# Shaping a nanobody interface on very short patch repair endonuclease

An aspartate set in a helix, directly after a cysteine, marks the surface considered here on very short patch repair endonuclease, a bacterial DNA repair enzyme. All structures and outcomes that follow are computational predictions, and none is measured.

Target sequence: MTDVVSSEKRSQMMSGIRSKNTGPEMIVRRELHARGFRYRLHAKELPGKPDLVFPRYRCVVMVHGCFWHGHDCHLFKLPGTRVDFWLAKINRNRQRDIEVREALQAQSWRVLEVWECDLRASKKFGYIPLVDRIENWICAEGT

Starting nanobody (VHH) sequence: QVQLQESGGGLVQPGGSLRLSCAASGTIIRINDMGWYRQAPGKERELVASITPSRLELYAESVEGRFTISRDNVKNTLYLQMNSLKPEDTAMYYCRDEDTESWGQGTQVTVSS

In silico complex, binder last:
């Protein structure tokens, strides 16, 4: 007897997959869009394929996971095993982040890094203060 | 084993200033989200300000522009600079380490003529 997932359950599973794309980053992007900002996602033609690109303002926003990018915060904890392996992987990511930022800046792009811990901290404020900071940063260079 | 000790509260006239301090031990505030909360008599405790490891400052609308949160990583101490104080700022002020969910015992701020 085959264990076939019903059509209703299959549809619900796909909805669950799509709902995982509505995390904190999506909320921030939707609020920026509602405020009139237009952006491109993961532009392949730019160094590092920045998460958000705002061509009108010549700036990019990079959203970094704190573990994978080695942020100096409580979310960065090395696993208890294979420490040398993880350190090497994280240090390569850190070096790549530096190279990407420098390459973008050499092309006159302004770069803002938004960390996972910032997203988590701003949740209790409905993310609005973080969106305000991003908006102010995007616009402030023109004043 | 986290200990948070607030100080710097007191009685001040409207328009005055106070600086609150929160000395922390048993935790490293540089890598944690840290916050100031307040509770007025008969009201719920509310978040006033918080600061992230990357120094993103988050403020309640009622205090933005008047209060400034900061920290000294060497002294492991969190601060709240309160300017242009109003009677409605009267409350017990608490320091909180958001990651350990630890609270200080509070320091009273009273704004009265």
């Amino acid at each position: 007897m085959t264990d076939v997932v019903s059509s209703e359950k299959r549809s619900q599973m796909m909805s669950g997959i799509r709902s995982k794309n509505t995390g904190p980053e999506m909320i921030v992007r939707r609020e920026l869009h509602a405020r009139g900002f237009r952006y491109r996602l993961h532009a392949k033609e730019l160094p590092g394929k920045p998460d958000l690109v705002f061509p009108r303002y010549r700036c990019v926003v990079m959203v970094h996971g704190c573990f994978w990018h080695g942020h100096d915060c409580h979310l960065f904890k090395l696993p208890g095993t294979r420490v040398d392996f993880w350190l090497a992987k994280i240090n390569r990511n850190r070096q790549r982040d530096i190279e990407v930022r420098e390459a973008l800046q050499a092309q006159s792009w302004r770069v803002l890094e938004v960390w996972e811990c910032d997203l988590r901290a701003s949740k209790k404020f409905g993310y609005i203060p973080l969106v305000d900071r991003i908006e102010n940063w995007i616009c402030a260079e023109g004043t | 084993q986290v200990q948070l000790q607030e100080s710097g509260g007191g009685l001040v006239q409207p328009g005055g200033s106070l600086r609150l301090s929160c000395a922390a031990s048993g935790t490293i505030i540089r890598i944690n989200d840290m916050g100031w909360y307040r509770q007025a008599p008969g009201k719920e405790r509310e978040l006033v300000a918080s600061i992230t490891p990357s120094r993103l400052e988050l403020y309640a609308e009622s205090v933005e522009g008047r209060f400034t949160i900061s920290r000294d990583n060497v002294k492991n101490t969190l601060y709240l600079q309160m300017n242009s104080l109003k009677p409605e700022d009267t409350a017990m002020y608490y320091c909180r380490d958001e990651d350990t969910e630890s609270w200080g015992q509070g320091t009273q701020v009273t704004v009265s003529s």

Numbering runs sequentially along each chain and follows no antibody scheme. Each variant carries one replacement in the binder and is compared with the parent, meaning the best design up to that point.

## The CDR2 and CDR1 loops

The starting design has no reliably modelled position on the target, so its contacts are unknown. Ser54Thr adds a methyl group to a small polar residue in CDR2. This variant's predicted grip on the target is looser than before. Its position is also uncertain, leaving no contacts to explain the result.

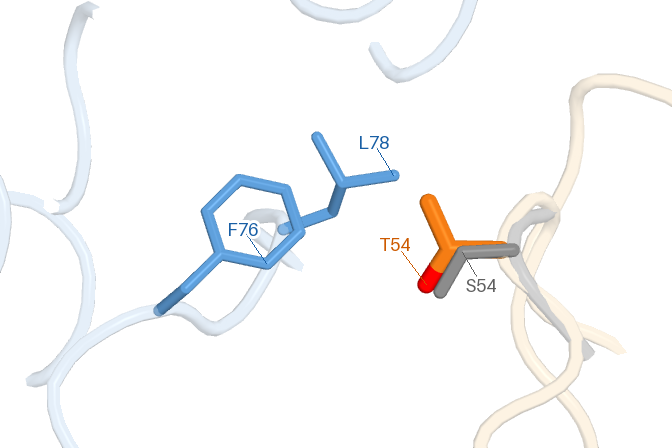
Ser54Thr, with the parent overlaid on the variant's pose, shows the old side chain in gray, the new one in orange and target Phe76 and Leu78 in blue. Only one of the repeated predictions is pictured each time, with dashes for its possible hydrogen bonds; the text follows the consensus of the predictions, so the two can differ.

Pro53Leu exchanges the neighbouring proline for a larger, flexible side chain. The variant is predicted to bind more loosely. It finds no dependable placement, though losing proline's restraint on the loop is one possible cost.

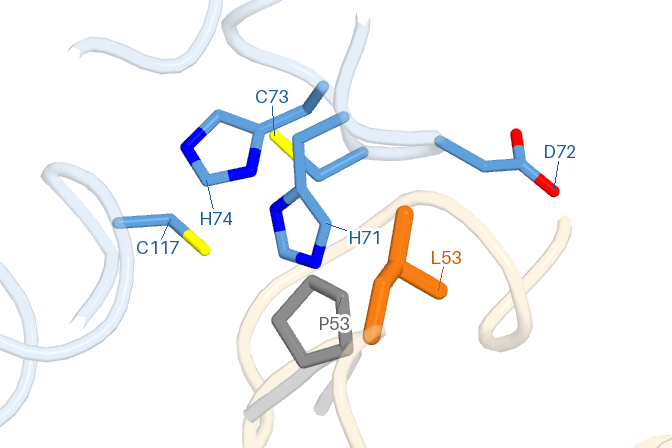
Pro53Leu is shown with target His71, Asp72, Cys73, His74 and Cys117.

Leu56His puts a polar ring in place of an aliphatic CDR2 side chain. Introducing it is expected to lower binding. The complex remains unresolved, so no lost contact can be identified.

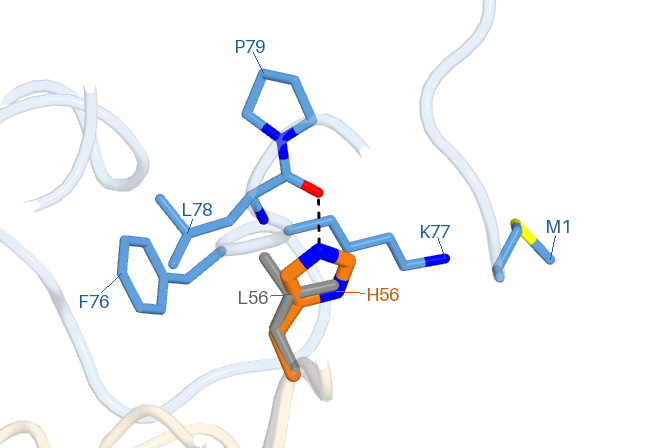
Leu56His is shown near target Phe76, Lys77, Leu78 and Pro79, with the parent overlaid on the variant's pose.

Leu56Tyr places a larger aromatic ring at the same position. If we introduce it, the prediction is looser binding. Again, the model is too uncertain to supply a structural reason.

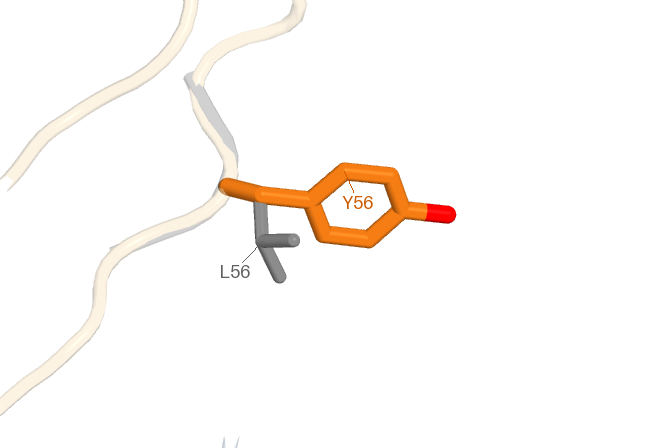
Leu56Tyr is shown with the parent overlaid on the variant's pose and no target residue close enough to draw.

Arg30Ser removes a long, positively charged side chain from CDR1. The computed binding call is a loss. The charge may matter, but neither model establishes a partner for it, and the starting design remains the parent.

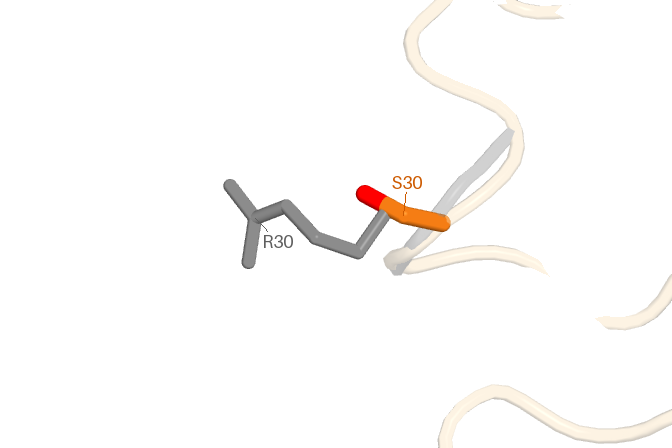
Arg30Ser is shown with the parent overlaid on the variant's pose and no target residue within drawing range.

## The CDR3 loop

Asp99Asn turns a CDR3 carboxylate with no assigned contacts into a neutral amide of similar size. The variant's predicted grip is far tighter than before. The binder now adopts a well-defined position, in which its Asn99 hydrogen-bonds to target His74 and rests against it. The amide can donate as well as accept hydrogen bonds, and shedding a negative charge may ease the approach to a site that includes target Asp72 and Asp118. This variant becomes the parent.

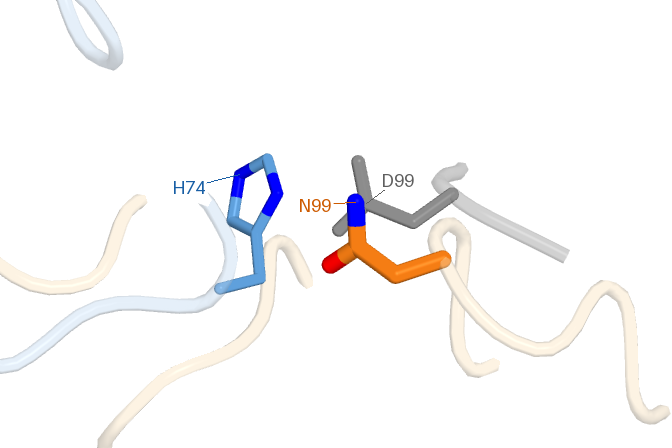
Asp99Asn is shown with target His74.

## CDR2 and the helical face of the target

Tyr59Ile substitutes a branched aliphatic residue for a tyrosine that only grazes target Phe125. This binder is predicted to hold the target far more loosely, and its placement becomes unreliable. So slight a contact does not explain the loss; the tyrosine may instead support the nanobody's own structure.

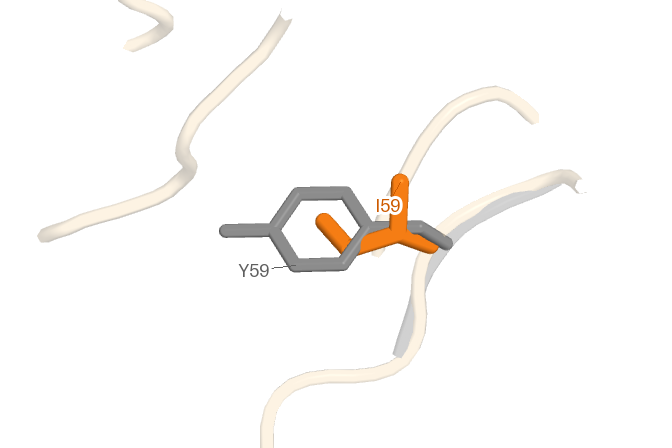
Tyr59Ile is overlaid on the parent's pose, with no target residue near enough to draw.

Pro53Phe installs an aromatic ring where proline lies against target Cys73 and Cys117. Introducing it is expected to lower binding sharply, and no trustworthy complex emerges. Since leucine also fares worse here in the starting design, the position probably needs proline's compactness, its backbone restraint or both.

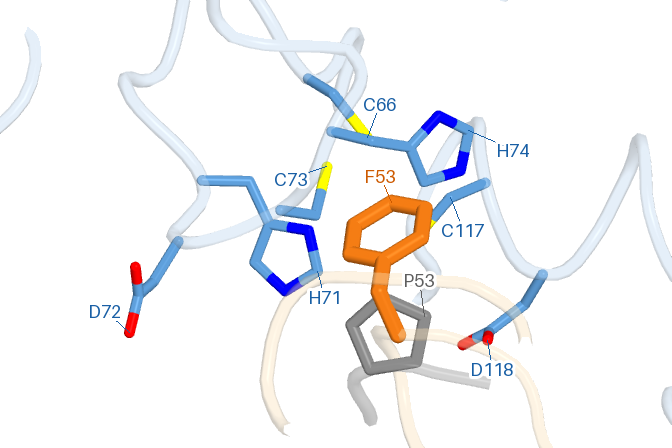
Pro53Phe is overlaid on the parent's pose among target residues including Cys73, His74, Cys117 and Asp118.

Leu56Tyr returns in the new parent, where the leucine nestles against target Asp118, Pro129, Leu130 and Arg133. If we introduce it here, we see far looser predicted binding. The variant has no settled position. Together with the earlier histidine and tyrosine variants, this suggests that the space is poorly suited to rigid rings bearing polar groups.

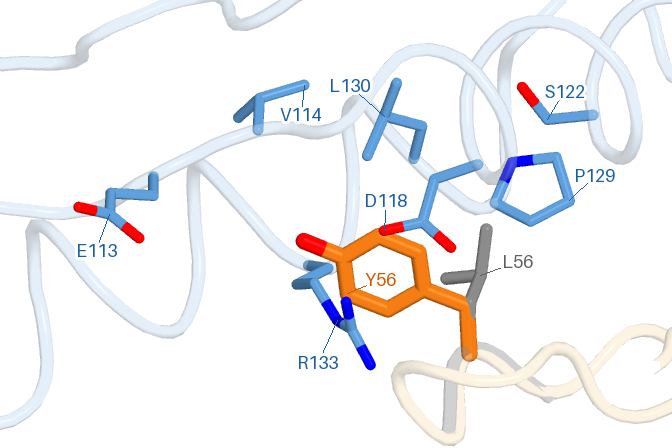
Leu56Tyr is overlaid on the parent's pose among target residues including Asp118, Pro129, Leu130 and Arg133.

Tyr59Leu puts a different aliphatic shape in place of the tyrosine that brushes target Phe125. The computed call is a large loss of binding, and the complex is no longer well defined. The contacts again offer little explanation, but the leucine and isoleucine results together suggest that hydrophobicity alone cannot stand in for the ring or its hydroxyl.

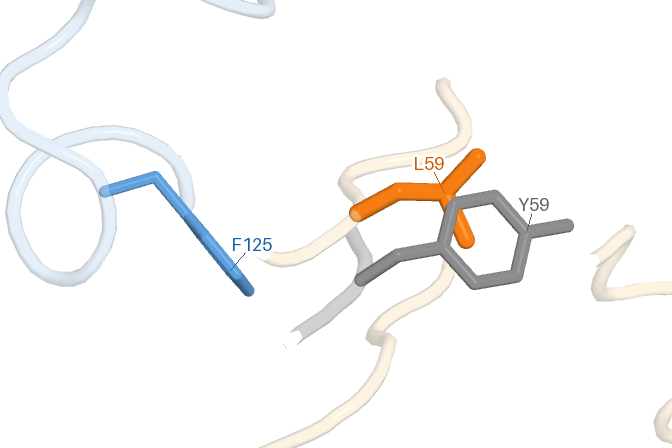
Tyr59Leu is shown with target Phe125.

Arg55Gly removes the side chain of a residue whose backbone hydrogen-bonds to target Arg133. The variant's modelled grip is looser than before. Glycine makes only glancing contact with that arginine, binder Leu56 loses its packing against target Pro129, and binder Glu64 comes near the like-charged target Asp132. Glycine's flexibility may let the loop shift, which would explain how a side-chain replacement costs a backbone bond.

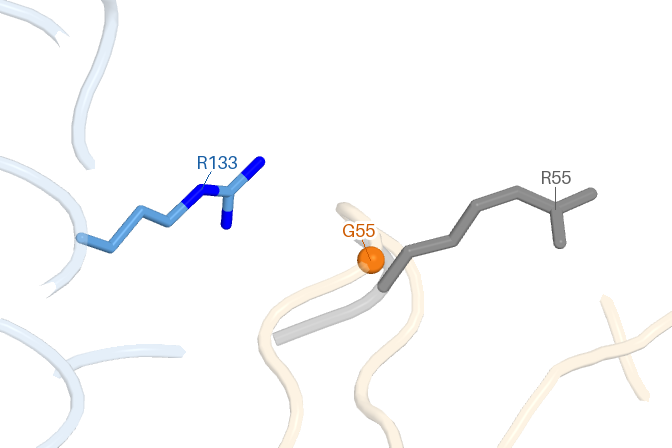
Arg55Gly is shown with target Arg133.

Leu58Lys brings a positive charge to a position seated against target Ala121, Ser122, Phe125 and Pro129. The variant is predicted to bind far more loosely and cannot be placed with confidence. This patch is mostly nonpolar and probably offers little compensation for stripping water from a charged amine.

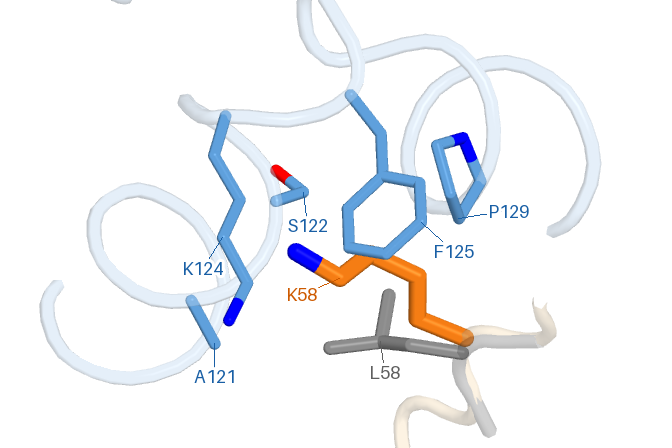
Leu58Lys is overlaid on the parent's pose with target Ala121, Ser122, Lys124, Phe125 and Pro129.

Ser54Thr is now made in a parent whose serine hydrogen-bonds to target Asp118 and Arg133, with a backbone bond to the latter as well. Introducing it is expected to raise binding. Threonine keeps these bonds and also packs against Asp118, plausibly through its added methyl group. The same replacement is unfavourable in the starting design, so its benefit seems to depend on the binding arrangement seen once Asn99 is present. Ser54Thr + Asp99Asn becomes the parent.

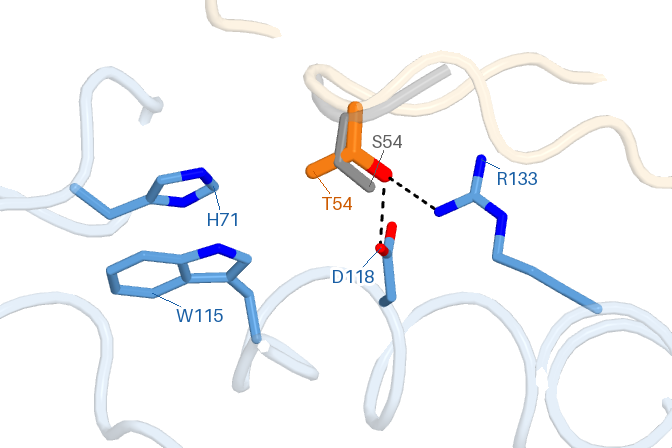
Ser54Thr is shown with target His71, Trp115, Asp118 and Arg133.

Leu56Ile moves the branch point of the side chain that meets target Asp118, Pro129, Leu130 and Arg133. If we introduce it, the prediction is far looser binding, with no dependable pose. Isoleucine matches leucine in size and nonpolar character, so shape is the likeliest common reason that it, histidine and tyrosine all fall short.

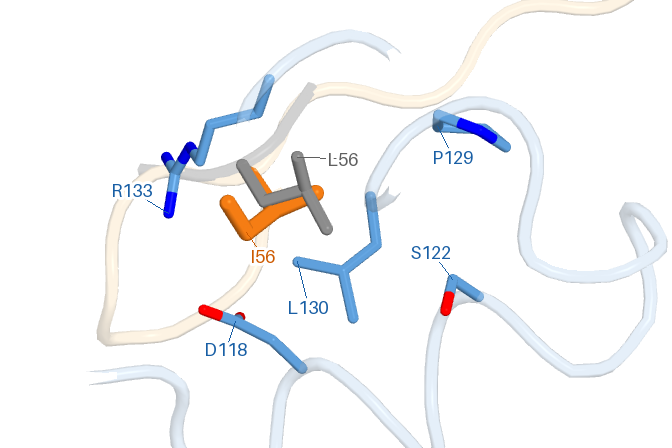
Leu56Ile is overlaid on the parent's pose with target Asp118, Ser122, Pro129, Leu130 and Arg133.

## CDR1 and the target's loops

Asp33Glu lengthens by one methylene an acidic residue that only just reaches target His74 and Ala121. The computed binding call is a gain. Binder Glu33 packs against target Ala121 and forms a salt bridge with target Lys124, while binder Pro53 regains packing against target Cys117. Because the charge is unchanged, the extra reach is the likely cause. Asp33Glu is carried forward into the parent.

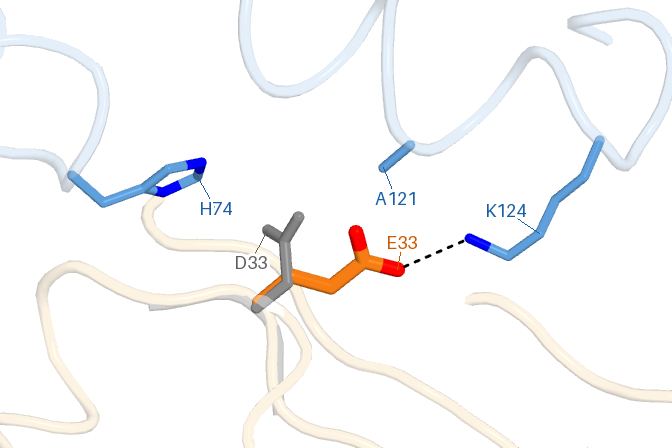
Asp33Glu is shown with target His74, Ala121 and Lys124.

Ile31Thr places a smaller, polar residue where isoleucine leans on target Asp72 and Cys73 and makes backbone hydrogen bonds to target His74. The variant's predicted grip is about as tight as before. Threonine preserves all these contacts, which suggests that they depend mainly on the backbone and on the branched shape the two residues share. The parent keeps isoleucine.

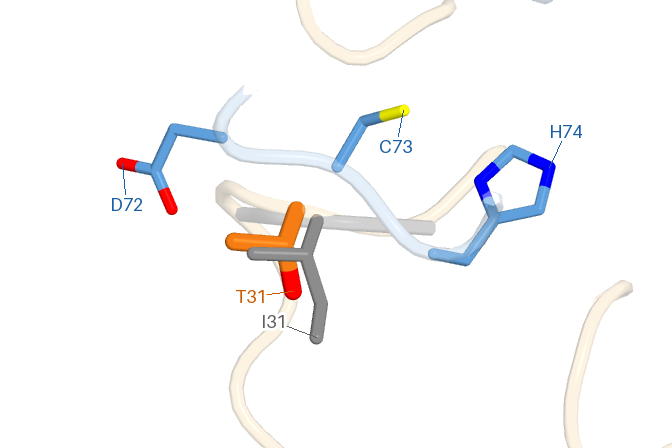
Ile31Thr is shown with target Asp72, Cys73 and His74.

## CDR2 at the helical aspartate

Thr52Val substitutes a methyl group for the hydroxyl that hydrogen-bonds to target Asp118. This binder is predicted to hold the target far more loosely, and its position becomes uncertain. Valine has nearly threonine's shape, so the probable cost is the missing hydrogen bond, with a nonpolar group left facing a carboxylate. The replacement is not retained.

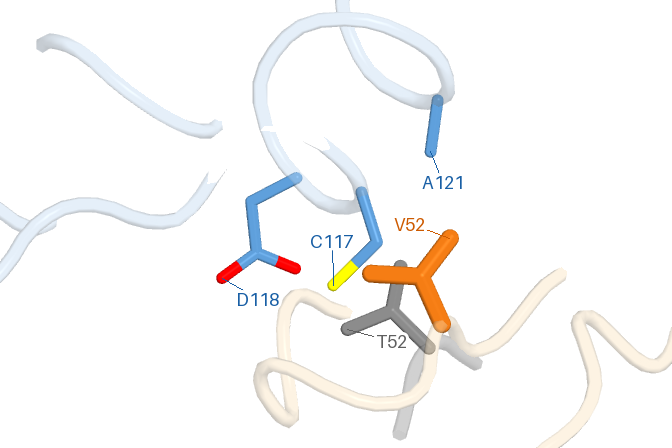
Thr52Val is overlaid on the parent's pose with target Cys117, Asp118 and Ala121.

## The interface as a whole

The best design overall is Asp33Glu + Ser54Thr + Asp99Asn. It is predicted to bind far better than the starting nanobody, and its interface is modelled with confidence.

Final sequence: QVQLQESGGGLVQPGGSLRLSCAASGTIIRINEMGWYRQAPGKERELVASITPTRLELYAESVEGRFTISRDNVKNTLYLQMNSLKPEDTAMYYCRDENTESWGQGTQVTVSS

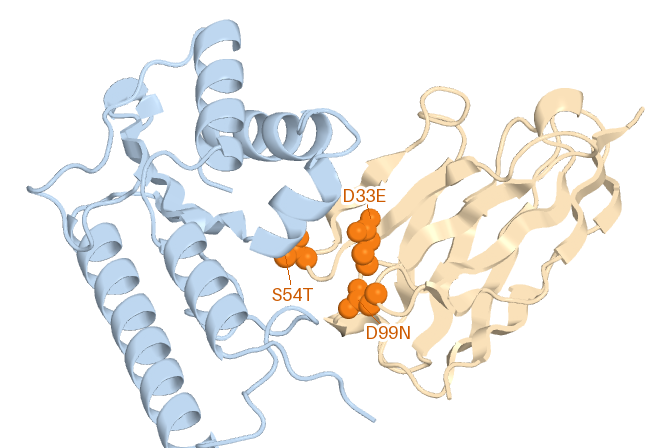
The final complex shows the target in pale blue, the binder in pale orange and the Asp33Glu, Ser54Thr and Asp99Asn side chains as orange spheres.

The predictions favor a CDR2 that meets the target's helical face with both hydroxyls and closely fitted nonpolar side chains. Binder Thr52 and Thr54 hydrogen-bond to target Asp118, while Thr54 and the backbone of binder Arg55 engage target Arg133. Beside them, the binder is best served by proline at 53 against the two target cysteines, leucine at 56 against target Pro129 and Leu130, and leucine at 58 against target Ala121, Phe125 and Pro129.

Along the target's loops, the models favor a neutral amide at binder position 99 for target His74, and an acid at 33 long enough to reach target Lys124. Binder position 31 accepts isoleucine or threonine. Binder Arg30 forms a salt bridge with target Asp72, and the untested framework residue Leu47 lies against target Lys124 and Phe125.

In the binder, the predictions argue against bulk at 53, rings or altered branching at 56, a positive charge at 58, glycine at 55 and removal of the hydroxyl at 52. They also favor keeping Arg30 and Tyr59, even though the tyrosine scarcely meets the target.